Nanobody substitutions against a GIY-YIG nuclease family protein

A tyrosine on one strand of the target, a GIY-YIG nuclease family protein from Lachnospiraceae, meets all three binding loops of the starting nanobody. The structures and outcomes described here come from a structural model: they are plausible predictions, unverified by measurement.

Target: MTVKKFERRRVHCTDFSGVYVLHNCKNKKNYVGQSQRVMKRVNDHLTGHGCRDVYRDYKNGDKFYIHTIPFKGSGYRSLNALERDNIAKYSGYTRGYNKTKGNIG

Starting binder: QVQLQESGGGLVQAGGSLRLSCAASGSIFSINVMGWYRQAPGKQRELVAHSFDDDDTDYADSVKGRFTISRDNAKNTVYLQMNSLKPEDTAVYYCNALVRLSLGLFEDYWGQGTQVTVSS

This is the structural model for those sequences.
Amino acid sequence: MTVKKFERRRVHCTDFSGVYVLHNCKNKKNYVGQSQRVMKRVNDHLTGHGCRDVYRDYKNGDKFYIHTIPFKGSGYRSLNALERDNIAKYSGYTRGYNKTKGNIG
Amino acid sequence: QVQLQESGGGLVQAGGSLRLSCAASGSIFSINVMGWYRQAPGKQRELVAHSFDDDDTDYADSVKGRFTISRDNAKNTVYLQMNSLKPEDTAVYYCNALVRLSLGLFEDYWGQGTQVTVSS
């Protein structure tokens, strides 16, 4: 979803536990994270209370696309396992914004 | 599998126009973002324009007012209308799409590129 759509959904939707992907559409870098409150955590990033490099690029005008993956119904035994697989899949550590391979969220 | 096919590149004189097209095909649930990048010899690939699934657009500063991105969702096709072309616009132009393959999966796909050459 676009940031504009996220802001609308954040106001009207119940928050949830899961994983999120912040995709920078300009440079194709991803940030992958987990939270017990995914919608709040994504907003923290976009307001400067999360990953510094994400916020810097966002403030500089880079367009982001947001993807969320609810933990309920994911088939994963833990949130850490869901996050680790998605950090690897979206190259969050190797080519993205992530500072670790997802051991600590 | 998703494939992107660019067309419409070629040689044009400065001040001229070209229209690039890119069609996406394959197993696609939805297309979230489509756009264009370019790479000149000895330079890094750079953003030209994006079209988002909420009809928002994004342009590099160097092309604003000269280039227009549009999309035809029924054909899974994005277009780049390039007007007032300059020699500095000479590059290989790559189509890009952020595609949803299933409810929980999205991937970034690239075309093979099409050459645009602007002569003075």

Numbering is sequential along each chain, not by an antibody scheme. Every substitution is in the binder, and each trial is compared with the template, the best design so far.

1. In CDR1, N32 hydrogen-bonds to target Y65; in CDR3, F106 contacts target V21, H67 and Y90. Does N32P+F106Y weaken binding? Prediction: No, it strengthens it. P32 rests on Y65 without the hydrogen bond, while Y106 keeps H67 and a backbone bond to Y90. Binder Y37 and D108 gain hydrogen bonds to target K28 and H23, respectively. Neither substitution can be credited alone, and both enter the template.

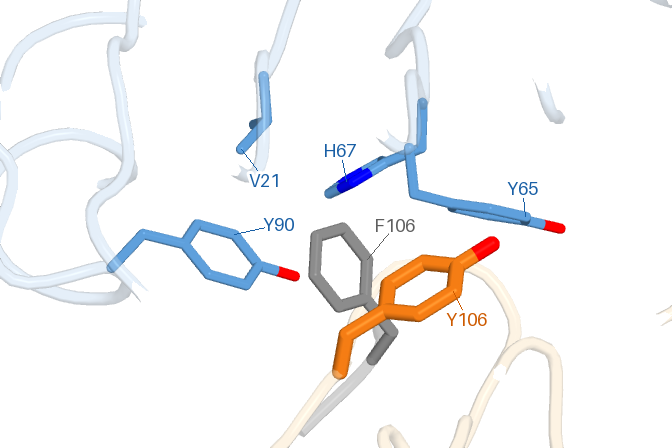
F106Y near target V21, Y65, H67 and Y90, with the old side chain gray, the new one orange and target residues blue. Throughout, dashed lines are the polar contacts of just the one model drawn; only those that persist from model to model count as bonds in the text.

2. F52 in CDR2 lies against target T2, C25 and K63. Is the F52A variant better, worse or the same as the template? Prediction: Much worse. Alanine only grazes T2, and several hydrogen bonds elsewhere disappear. A methyl group is probably too small to fill this space.

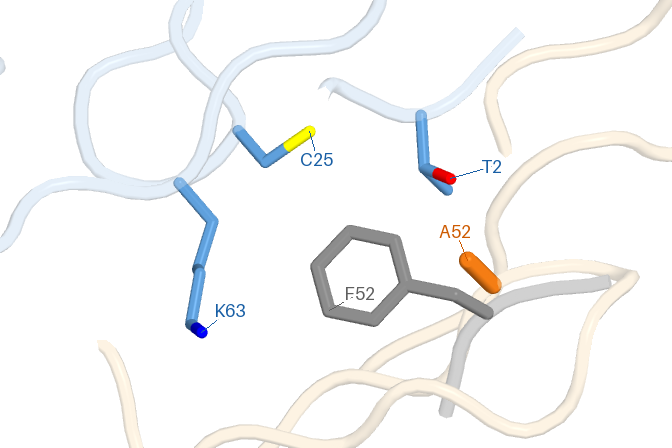
F52A with target T2, C25 and K63.

3. P32 touches target Y65, and D108 in CDR3 bonds to target H23 and forms a salt bridge with K28. Does the P32L+D108F variant bind less or more avidly? Prediction: Far less avidly. The model cannot place the binder reliably. Losing the charge beside K28 may contribute.

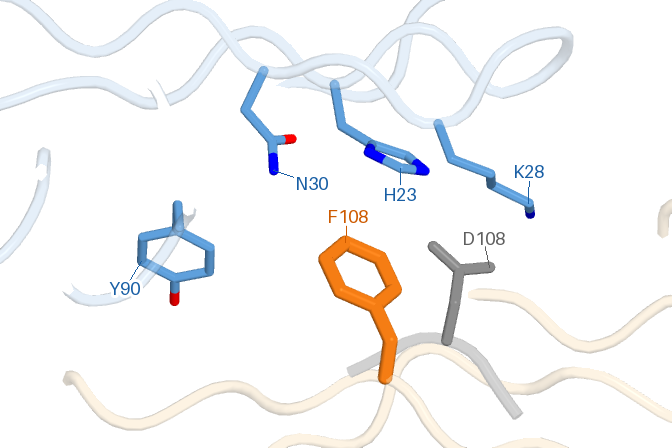
D108F with target H23, K28, N30 and Y90.

4. D53 in CDR2 hydrogen-bonds to target Y65, while D108 engages target H23 and K28. What does D53M+D108E do to the strength of the complex? Prediction: Weakens it greatly. M53 finds no lasting partner, and E108 keeps the salt bridge but loses H23. Retaining that charge pair appears insufficient when the hydrogen bonds go.

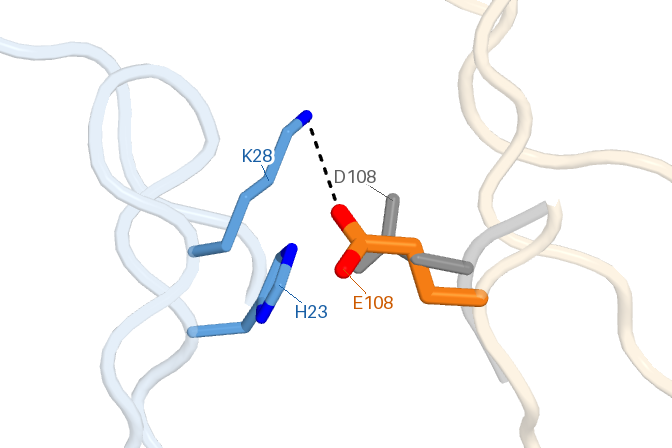
D108E with target H23 and K28.

5. N96 in CDR3 hydrogen-bonds to target K28, and Y106 leans on target H67. With N96H+Y106F, does the binder become less sticky? Prediction: Yes, much less. H96 keeps the bond and F106 touches target Y65, H67 and Y90, but binder D108 loses its salt bridge. The bulkier histidine may disturb the arrangement around K28.

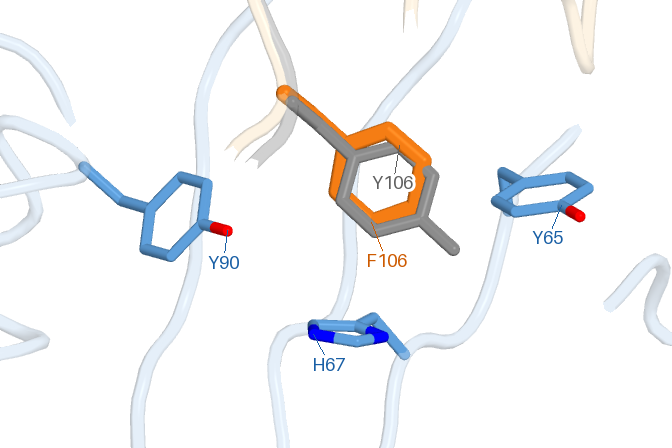
Y106F with target Y65, H67 and Y90.

6. D58 in CDR2 sits against target K63. Can D58Y be regarded as beneficial for engaging the target? Prediction: No, it is detrimental. Tyrosine touches the same lysine, so contacts do not explain the loss. A negative charge near K63 may be useful.

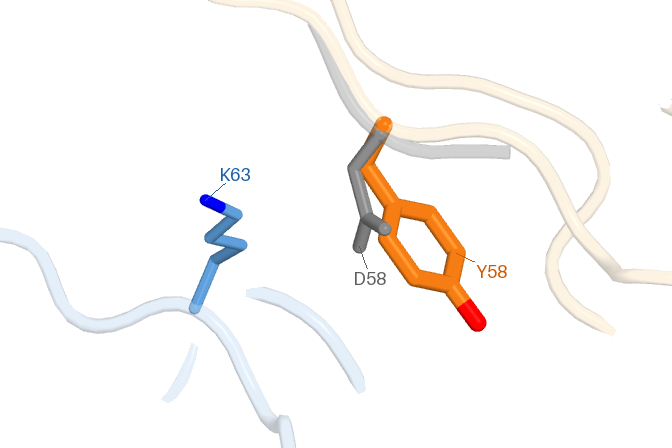
D58Y with target K63.

7. L98 in CDR3 contacts target H23 and Y65. Does L98Y weaken binding? Prediction: No, it strengthens it. Tyrosine keeps both neighbors and also reaches target H67, forming a hydrogen bond. A ring with a polar tip seems well suited to this aromatic, partly polar patch. Y98 joins the template.

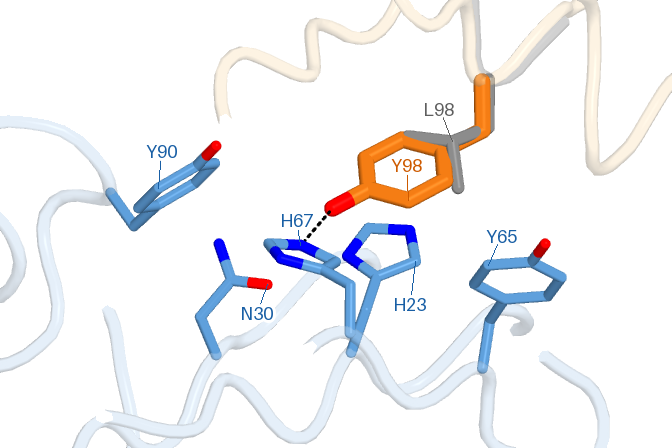
L98Y with target H23, N30, Y65, H67 and Y90.

8. D54 in CDR2 hydrogen-bonds to target T2, as Y98 does to target H67. Is the D54Y+Y98F variant better, worse or the same? Prediction: Worse. Y54 loses hold of T2, F98 lacks the hydroxyl and loses H67, and binder D53 no longer bonds to target Y65. Any of these polar losses could matter.

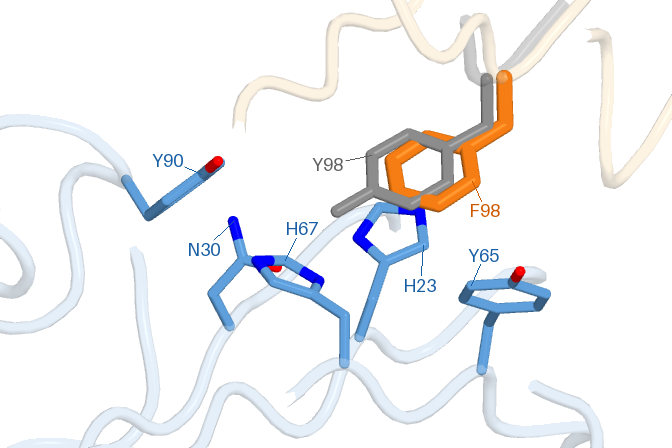
Y98F with target H23, N30, Y65, H67 and Y90.

9. D53 bonds to target Y65, and Y106 lies against target H67 and Y90. Does the D53L+Y106H variant bind less or more avidly? Prediction: Less avidly. Leucine cannot replace the hydrogen bond and disengages. H106 keeps H67 and the backbone bond but no longer nestles against Y90, perhaps because its ring is smaller.

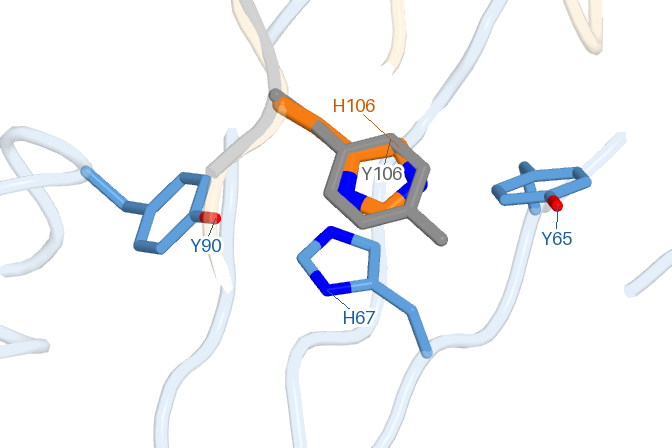
Y106H with target Y65, H67 and Y90.

10. D58 touches target K63, while Y98 spans target H23, Y65 and H67. What does D58G+Y98D do to the strength of the complex? Prediction: Weakens it greatly. G58 loses contact; D98 bonds to H23 and pairs with target K28 but gives up Y65 and H67. The new salt bridge apparently cannot offset the combined losses.

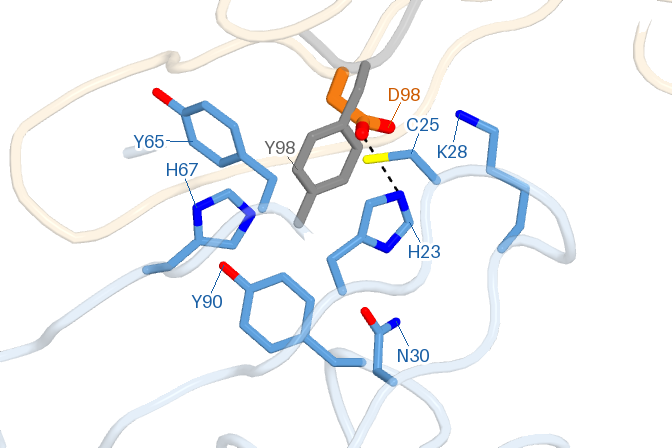
Y98D with target H23, C25, K28, N30, Y65, H67 and Y90.

11. F52 covers target T2, C25 and K63, and Y98 covers target H23, Y65 and H67. With F52H+Y98N, does the binder become less sticky? Prediction: Yes, much less. No dependable binding arrangement emerges. Making both side chains smaller and more polar may remove too much buried surface.

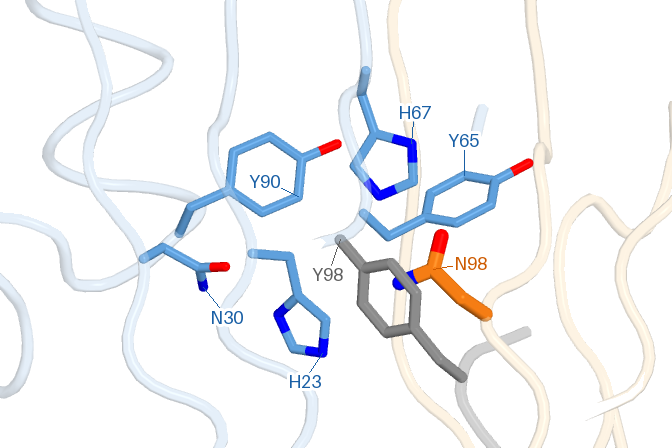
Y98N with target H23, N30, Y65, H67 and Y90.

12. F52 contacts target T2, C25 and K63, whereas E107 in CDR3 has no regular partner. Can F52M+E107R be regarded as beneficial? Prediction: Yes, it is beneficial. M52 touches T2, C25 and target Y65, while R107 also stays off the target. Flexible, hydrophobic methionine may fit better, although an indirect effect of the charge reversal is possible. Both are carried forward.

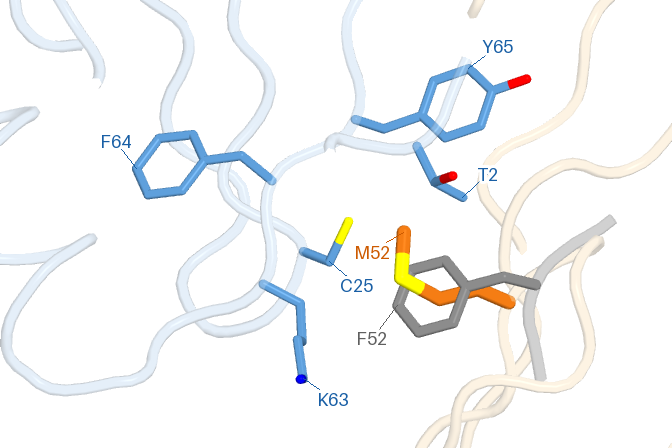
F52M with target T2, C25, K63, F64 and Y65.

13. G104 in CDR3 makes a backbone hydrogen bond to target Y90. Does G104Y weaken binding? Prediction: No, it strengthens it. The bond survives, and the new ring settles against target I69 and P70, probably covering nonpolar surface that glycine leaves bare. Y104 enters the template.

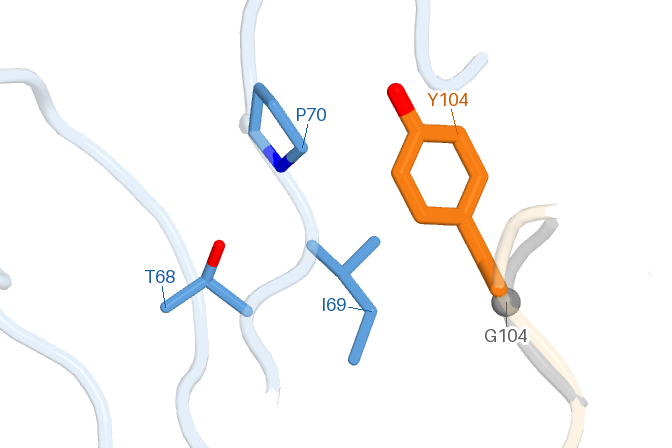
G104Y with target T68, I69 and P70.

14. Y98 engages target H23 and H67, while L105 in CDR3 only brushes target Y90. Is the Y98R+L105S variant better, worse or the same? Prediction: Much worse. The binder's placement becomes uncertain. Arginine may be unwelcome near target K28, but its effect cannot be separated from the serine's.

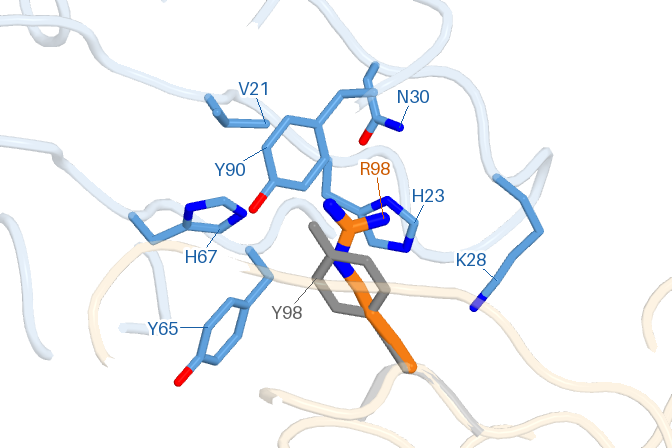
Y98R, laid onto the earlier design's pose, with target V21, H23, K28, N30, Y65, H67 and Y90.

15. Y98 bonds to target H67, and D108 pairs with target K28. Does the Y98L+D108A variant bind less or more avidly? Prediction: Far less avidly. Leucine returns to target H23 and Y65 without reaching H67, and alanine lets go of K28. Undoing trial 7 and removing the salt bridge probably both contribute.

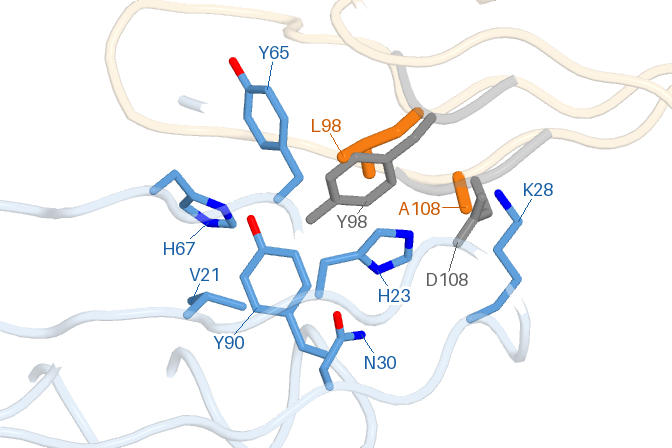
Y98L+D108A with target V21, H23, K28, N30, Y65, H67 and Y90.

16. D58 now only skims target G61 and K63, while D108 holds target K28. What does D58W+D108Q do to the strength of the complex? Prediction: Weakens it greatly. The model finds no convincing arrangement. Both substitutions remove a negative charge near a target lysine, a plausible cause.

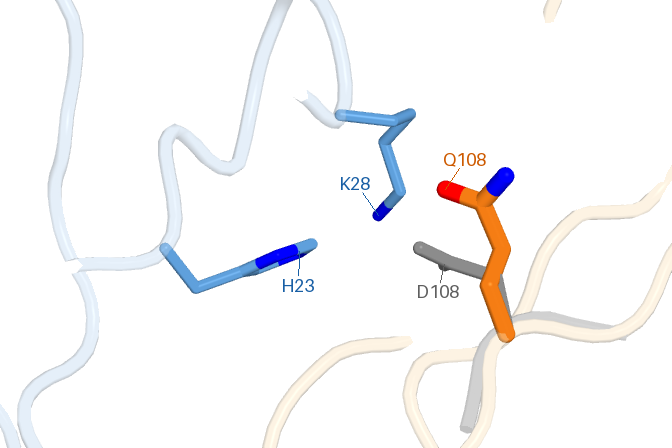
D108Q, laid onto the earlier design's pose, with target H23 and K28.

17. P32 rests on target Y65, and Y106 against target Y65, H67 and Y90. With P32V+Y106N, does the binder become less sticky? Prediction: Yes, less sticky. Valine still touches Y65, but N106 retains only the backbone bond to Y90, and binder Y98 loses its bond to H67. The missing ring is the likelier cause, though it is not tested alone.

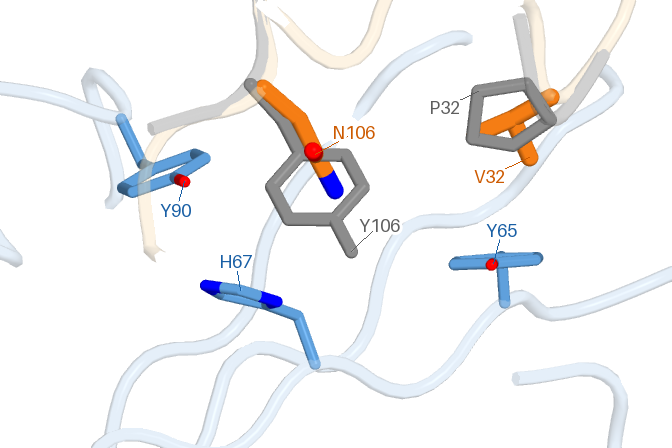
Y106N and P32V with target Y65, H67 and Y90.

18. L105 lightly touches target Y90, and D108 forms its salt bridge with target K28. Can L105P+D108R be regarded as beneficial? Prediction: No, it is strongly detrimental. The binder has no reliable position. Arginine could repel K28, and proline could distort the loop.

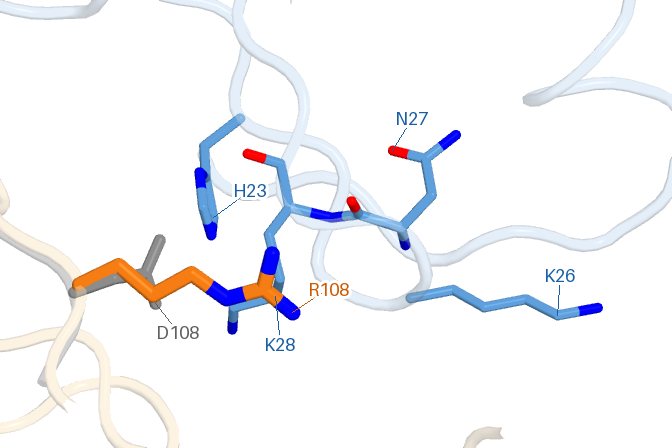
D108R, laid onto the earlier design's pose, with target H23, K26, N27 and K28.

The best design is the template from trial 13, carrying N32P+F52M+L98Y+G104Y+F106Y+E107R. It is predicted to bind far better than the start, with a confidently modelled interface.

Final binder: QVQLQESGGGLVQAGGSLRLSCAASGSIFSIPVMGWYRQAPGKQRELVAHSMDDDDTDYADSVKGRFTISRDNAKNTVYLQMNSLKPEDTAVYYCNAYVRLSLYLYRDYWGQGTQVTVSS

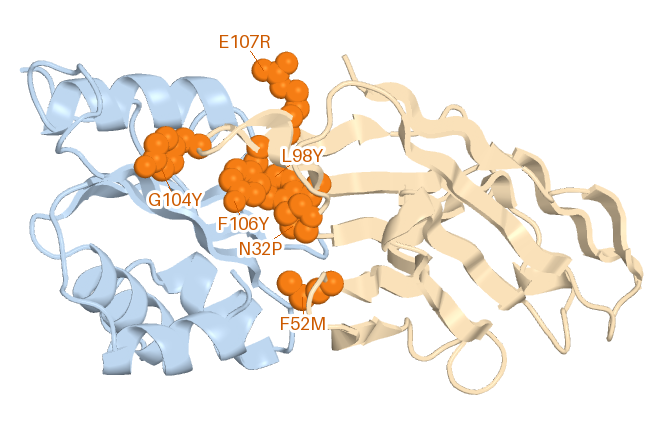
The whole final complex, with the target pale blue, the binder pale orange and side chains that differ from the start as orange spheres.

What does this target want from a binder? The predictions favor tyrosines in CDR3: at 98 to bond with target H67, at 104 to cover target I69 and P70, and at 106 to lie against target Y65, H67 and Y90. The first two are supported by single substitutions. They also favor a sizable hydrophobic side chain at binder position 52, such as methionine, with proline at 32 compatible with target Y65.

Around this core, the favored design keeps short polar side chains: binder D53 for target Y65, D54 for T2, D56 and D58 near K63, and N96 and D108 for K28. Framework Y37 bonds to the backbone of target C25 and K26. The predictions argue against alanine at 52, tyrosine at 58 and small side chains in place of the CDR3 rings. They also discourage replacing D108, even with glutamate, although every such trial includes a second substitution.